# A three-helix minibinder against a DUF2479 domain-containing protein

The target is a DUF2479 domain-containing protein from the Terrabacteria group, and the binder has 70 residues.

Target sequence: MQKPMPVAVTNIAGNITHQPAYMTIVLNDHKYSTARKKTPFILKALNEGAAAHGRLTITPSRLSLADERGQVFQTLAPTSAAITDVQLGLYRSIVRQLGNGVRMKARYTLAVTLMTPSASYQLLNTDLAVIEPLIAWIKDYQLHLTDPLQLATSDLDWLNLTTAQFEALTKGTKYFTWQQTIGAHW

Starting design: SQYERNLKTLQEVVRFVLKGMGVPPDSPLGKELFRDAEKIAKFIKKKGLDLDKYLDEFIEFLNHKIILNQ

All structures and binding effects here are computed, not measured, and may be mistaken.

The binder's first helix rests on the target's Ile94 and Met104. Its second covers a mostly nonpolar stretch from target Phe41 to Leu46. Its third crosses both regions, forming salt bridges with target Arg96, Arg107 and Glu48 and hydrogen bonds with the target's backbone.

Each trial mutates the best design so far, and only predicted improvements are carried forward.

## Trial 1: D56E+Q70V

D56E+Q70V sharply reduces predicted binding. In helix 3 of the binder, Asp56 forms a salt bridge with target Arg96, while terminal Gln70 only grazes the target. Glutamate keeps the charge at greater length and valine removes a polar amide, but the variant has no reliable pose to show which matters.

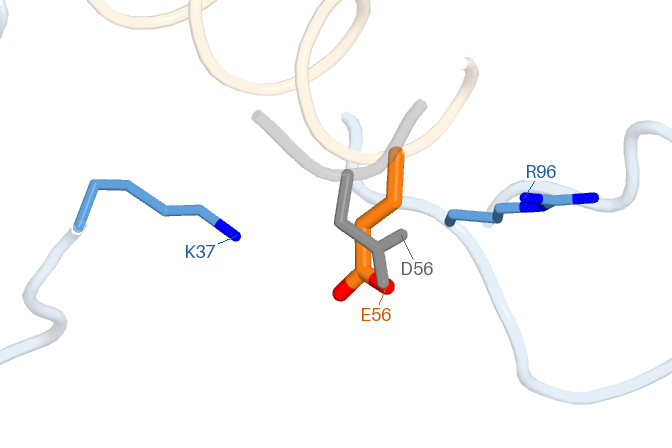
D56E near target Lys37 and Arg96, with the old side chain gray, the new one orange and target residues blue. Only one of the repeated predictions is pictured each time, with dashes for its possible hydrogen bonds; the text goes by what most predictions agree on, which may be fewer bonds.

## Trial 2: F16Y+L68Q

The F16Y+L68Q variant is predicted to bind more tightly and is carried forward. Tyr16, in helix 1, preserves the aromatic contact with target Met104. In helix 3, Gln68 lies against target Gln19 and Pro20, where leucine met Pro4 and Gln19, and neighbouring Ile67 gains target Leu124. An amide may suit this partly polar loop, though either mutation could be responsible.

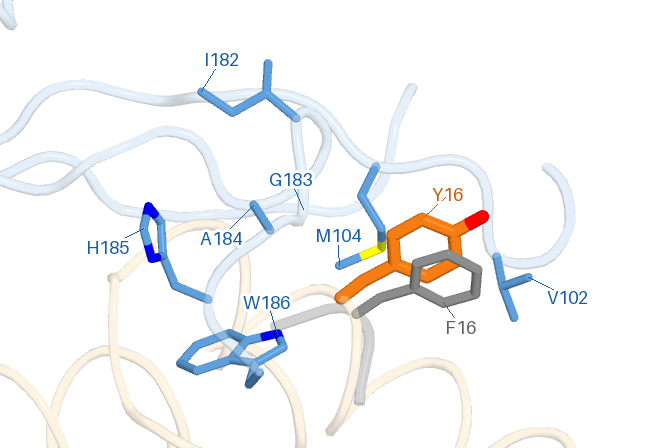
F16Y among target Val102, Met104 and Trp186.

## Trial 3: D36F

With D36F, binding is likely on par with the best design so far. In helix 2, phenylalanine reaches target Leu43 and Glu48 as well as the Leu46 that aspartate touched. However, the binder's Ile40 and Phe61 lose Leu46, so the ring may simply displace existing packing.

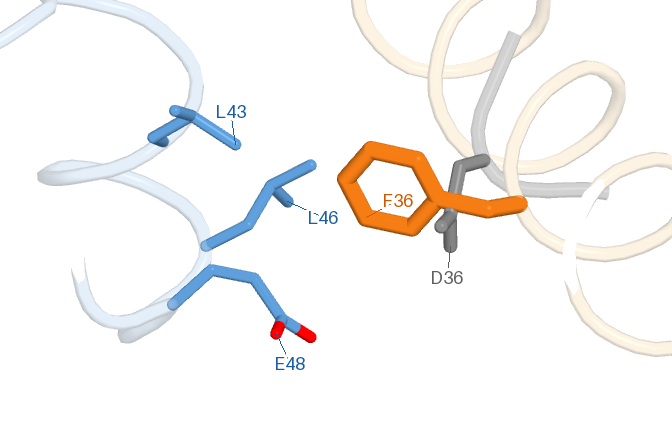
D36F beside target Leu43, Leu46 and Glu48.

## Trial 4: F61Y

F61Y strengthens predicted binding and is retained. Both rings, projecting from helix 3, lie against target Leu43, Leu46 and Glu48, so the contacts do not explain the gain. Tyrosine plausibly suits a boundary where leucines meet a carboxylate.

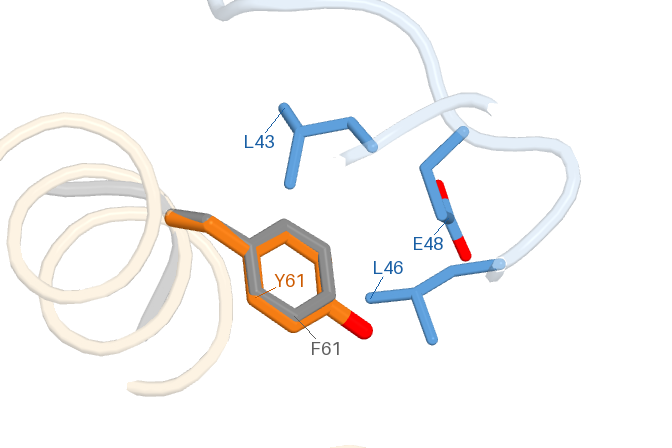
F61Y beside target Leu43, Leu46 and Glu48.

## Trial 5: M21E+I59N

The M21E+I59N variant is expected to bind far less tightly. Met21, in helix 1, lies along target Arg92 and Ser93, and Ile59, in helix 3, meets target Arg96 and Met104. Making both polar may be costly beside these strands, but no dependable pose emerges.

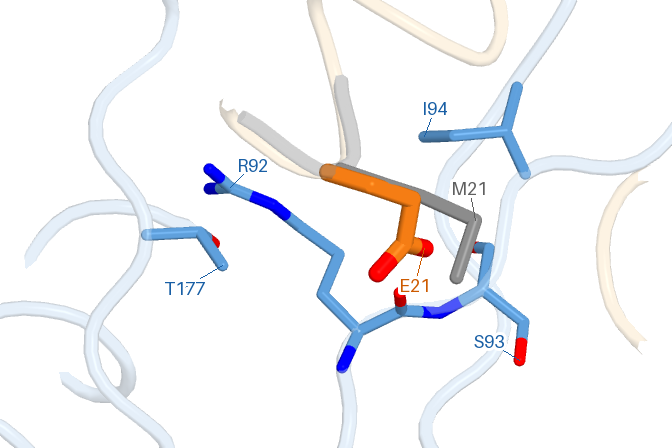
M21E, laid onto the earlier design's pose, near target Arg92, Ser93 and Ile94.

## Trial 6: D56G+Y61N

With D56G+Y61N, binding is likely much weaker. Glycine cannot form the salt bridge to target Arg96 and tends to destabilize helices, while asparagine lacks the ring that covers target Leu43 and Leu46. Either loss could explain why the variant finds no convincing placement.

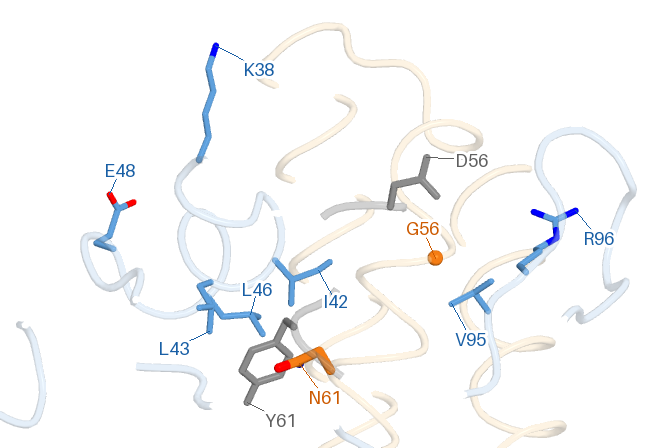
Y61N and D56G with target Leu43, Leu46, Glu48 and Arg96.

## Trial 7: P25E+H64N

P25E+H64N greatly lowers predicted binding. The binder's loop residue Pro25 touches target Trp186, whereas glutamate finds no lasting partner. In helix 3, His64 contacts target Gln19 and Ala51 and hydrogen-bonds to the Pro20 backbone. Asparagine bonds to target Tyr22 instead, and the binder's Gln68 also loses Pro20. The new bond apparently cannot offset the combined losses.

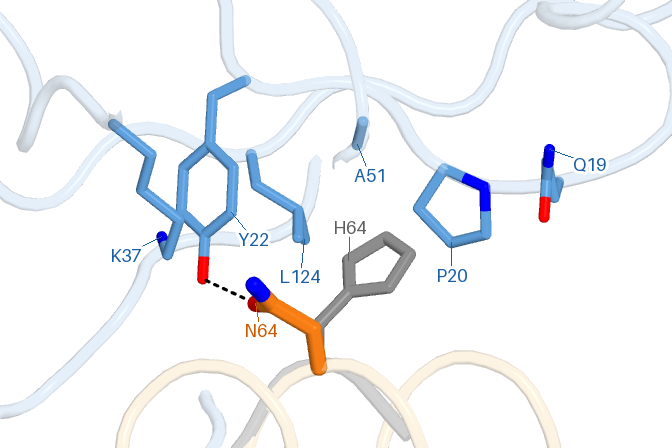
H64N among target Gln19, Pro20, Tyr22 and Ala51.

## Trial 8: D52E

The D52E variant is predicted to bind about as tightly as the best design so far. In helix 3, glutamate preserves the salt bridge to target Arg96 but loses a backbone hydrogen bond to it, suggesting that this bond contributes little.

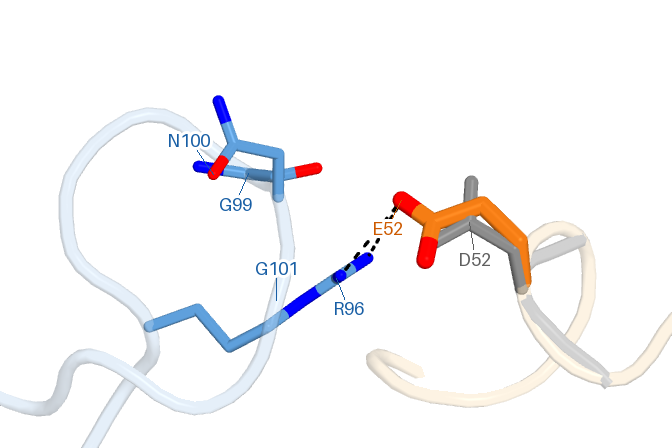
D52E near target Arg96 and Gly99.

## Trial 9: Y16H+M21K

With Y16H+M21K, binding is likely weaker. The smaller His16 ring still meets target Met104. Lys21 replaces methionine's packing with a hydrogen bond to the backbone of target Arg92, and the binder's Glu57 loses its bond to the backbone of target Ile42. Reduced nonpolar contact, or a positive charge near arginine, could be the cause.

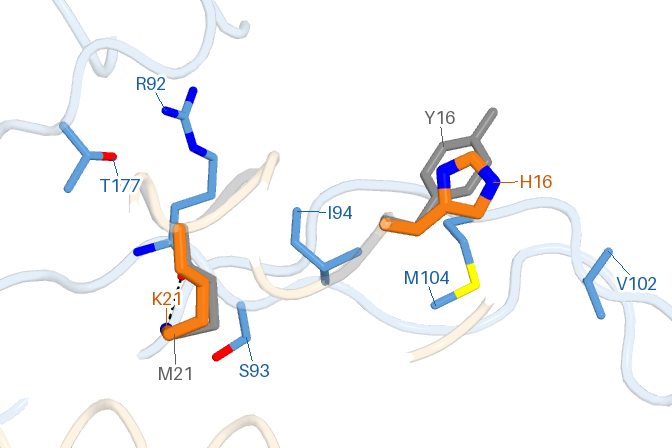
M21K and Y16H with target Arg92, Ser93 and Met104.

## Trial 10: E60K+Q68P

E60K+Q68P severely weakens predicted binding, leaving no trustworthy pose. In helix 3, Glu60 pairs with target Arg107 and touches Lys38, so lysine would face like charges. Proline may also distort the helix where Gln68 meets target Gln19 and Pro20.

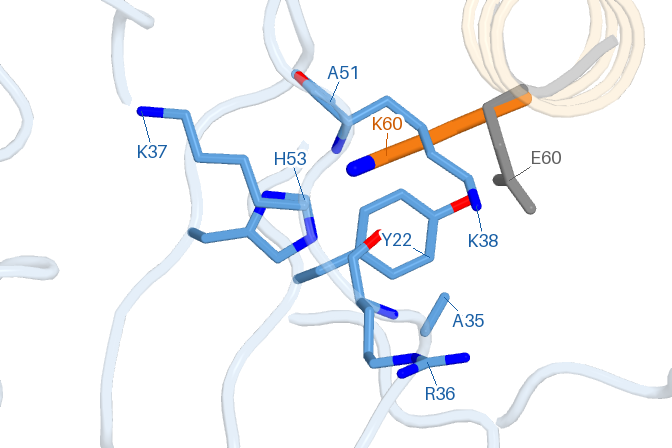
E60K, laid onto the earlier design's pose, near target Arg36, Lys37 and Lys38.

## Trial 11: G22L

The G22L variant is expected to bind about as well as the best design so far. The binder's loop glycine only brushes the target, whereas leucine meets target Phe176 and Thr177, and nearby Leu18 gains target Trp186. These peripheral contacts seem to add little.

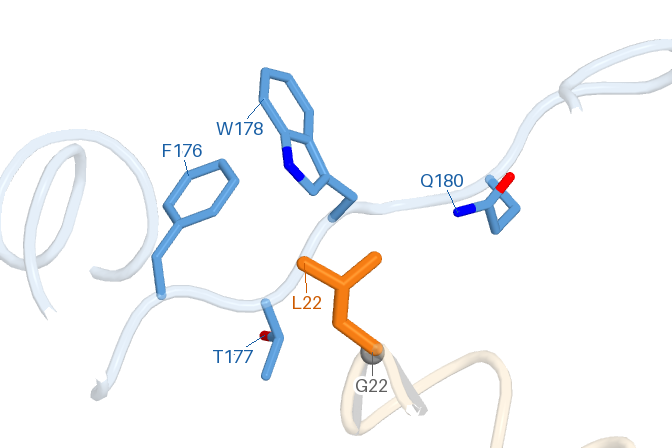
G22L beside target Phe176, Thr177 and Trp178.

## Trial 12: T9F+M21Y

With T9F+M21Y, binding is likely far weaker. In helix 1, Phe9 reaches target Val102 and Trp186, where threonine made little contact. Tyr21 trades methionine's packing for a hydrogen bond to the backbone of target Arg92. Despite other new contacts, the binder's Gly20 loses its bond to Arg92, and its Ile67 loses target Leu124. The added bulk may shift the binder's seating.

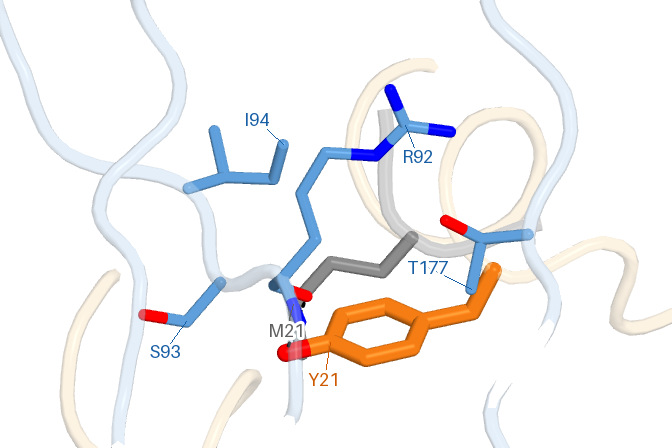
M21Y beside target Arg92, Ser93 and Ile94.

## Trial 13: E57D+N69K

E57D+N69K leaves predicted binding essentially unchanged. In helix 3, Glu57 hydrogen-bonds to the backbone of target Phe41, Ile42 and Leu43, while the shorter aspartate only touches Pro40. Position 69 goes from slight contact to none that persists. The binder's Ile44 gains target Ile42, but the contacts do not really explain this tolerance.

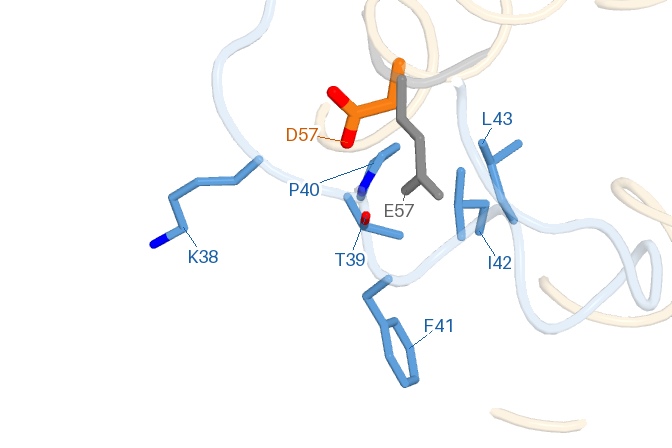
E57D beside target Pro40, Phe41, Ile42 and Leu43.

## Trial 14: D36K+Q70S

The D36K+Q70S variant is predicted to bind more tightly and becomes the best design so far. Lys36 keeps the contact with target Leu46 and adds a salt bridge to Glu48, while Ser70 touches target Tyr91 as glutamine did. Charge complementarity is an attractive explanation, although neither mutation is tested alone.

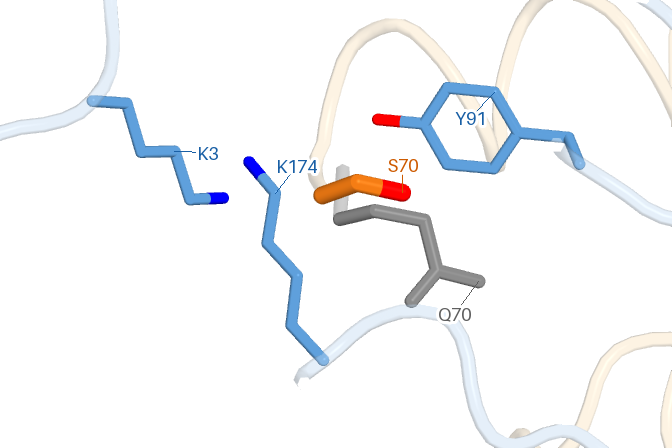
Q70S near target Lys3, Tyr91 and Lys174.

## Trial 15: I59P

With I59P, binding is likely about the same. Proline keeps target Met104 but loses Arg96, and the binder's Asp52 and Glu57 each lose a hydrogen bond involving backbone. Such tolerance is surprising within a helix, and the contacts leave it unexplained.

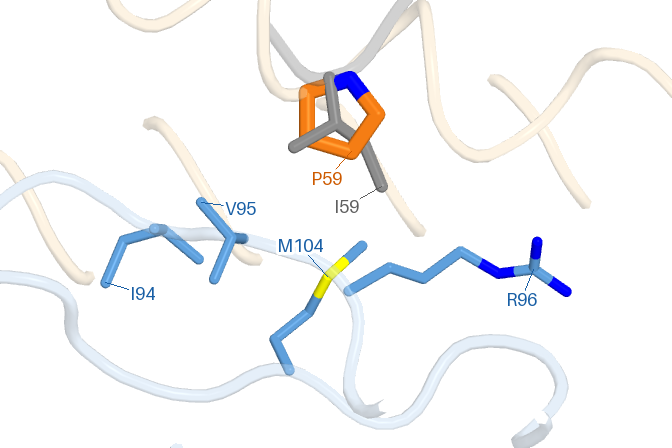
I59P beside target Arg96 and Met104.

## Trial 16: R15Y

R15Y makes little difference to predicted binding. In helix 1, tyrosine rests against target Trp186, which arginine only skims, while the binder's Phe43 loses target Phe41. Gain and loss may cancel.

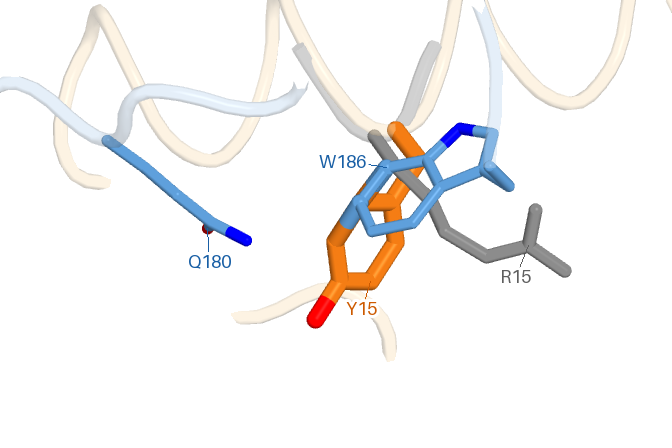
R15Y near target Gln180 and Trp186.

## The final design

The best design overall comes from trial 14 and carries F16Y+D36K+F61Y+L68Q+Q70S. It is predicted to bind far better than the start, with a confidently modelled interface.

Final sequence: SQYERNLKTLQEVVRYVLKGMGVPPDSPLGKELFRKAEKIAKFIKKKGLDLDKYLDEFIEYLNHKIIQNS

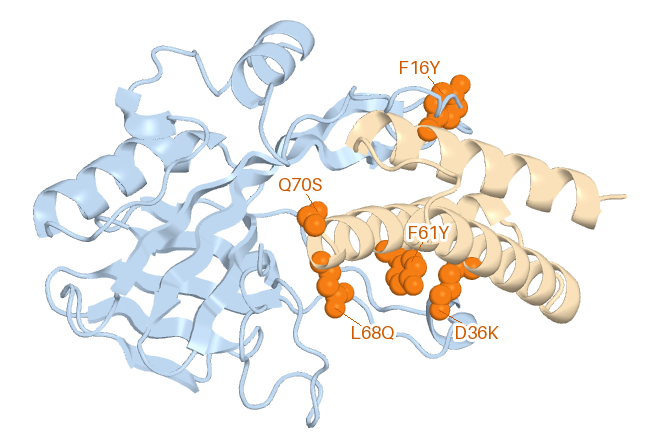
The final complex, with the target pale blue, the binder pale orange and side chains that differ from the start as orange spheres.

## What this target wants from a binder

The predictions favor nonpolar cover for the target's Phe41 to Leu46 stretch, supplied by the binder's Ile40, Phe43, Tyr54 and Tyr61. Tyrosine at 61 is the only gain traced to a single mutation, and in the final model it also hydrogen-bonds to target Glu48. Along the target's strands, the favored design places Tyr16, Val17, Met21, Ile59 and Ile67.

The modelled charges are complementary: binder Asp52 and Asp56 face target Arg96, Glu60 faces Arg107, and Lys36 faces Glu48. Binder Gly20, Glu57, Asn63 and His64 supply hydrogen bonds, though the bonds from Glu57 appear dispensable. Polar Gln68 and Ser70 finish the chain, each introduced in a favorable pair.

The predictions discourage replacing Met21 with charged or aromatic residues, altering Asp56, reversing the charge at 60, and shrinking Tyr61 or His64, although each warning rests on paired mutations. Larger side chains at peripheral positions 15 and 22 add contacts without improving predicted binding.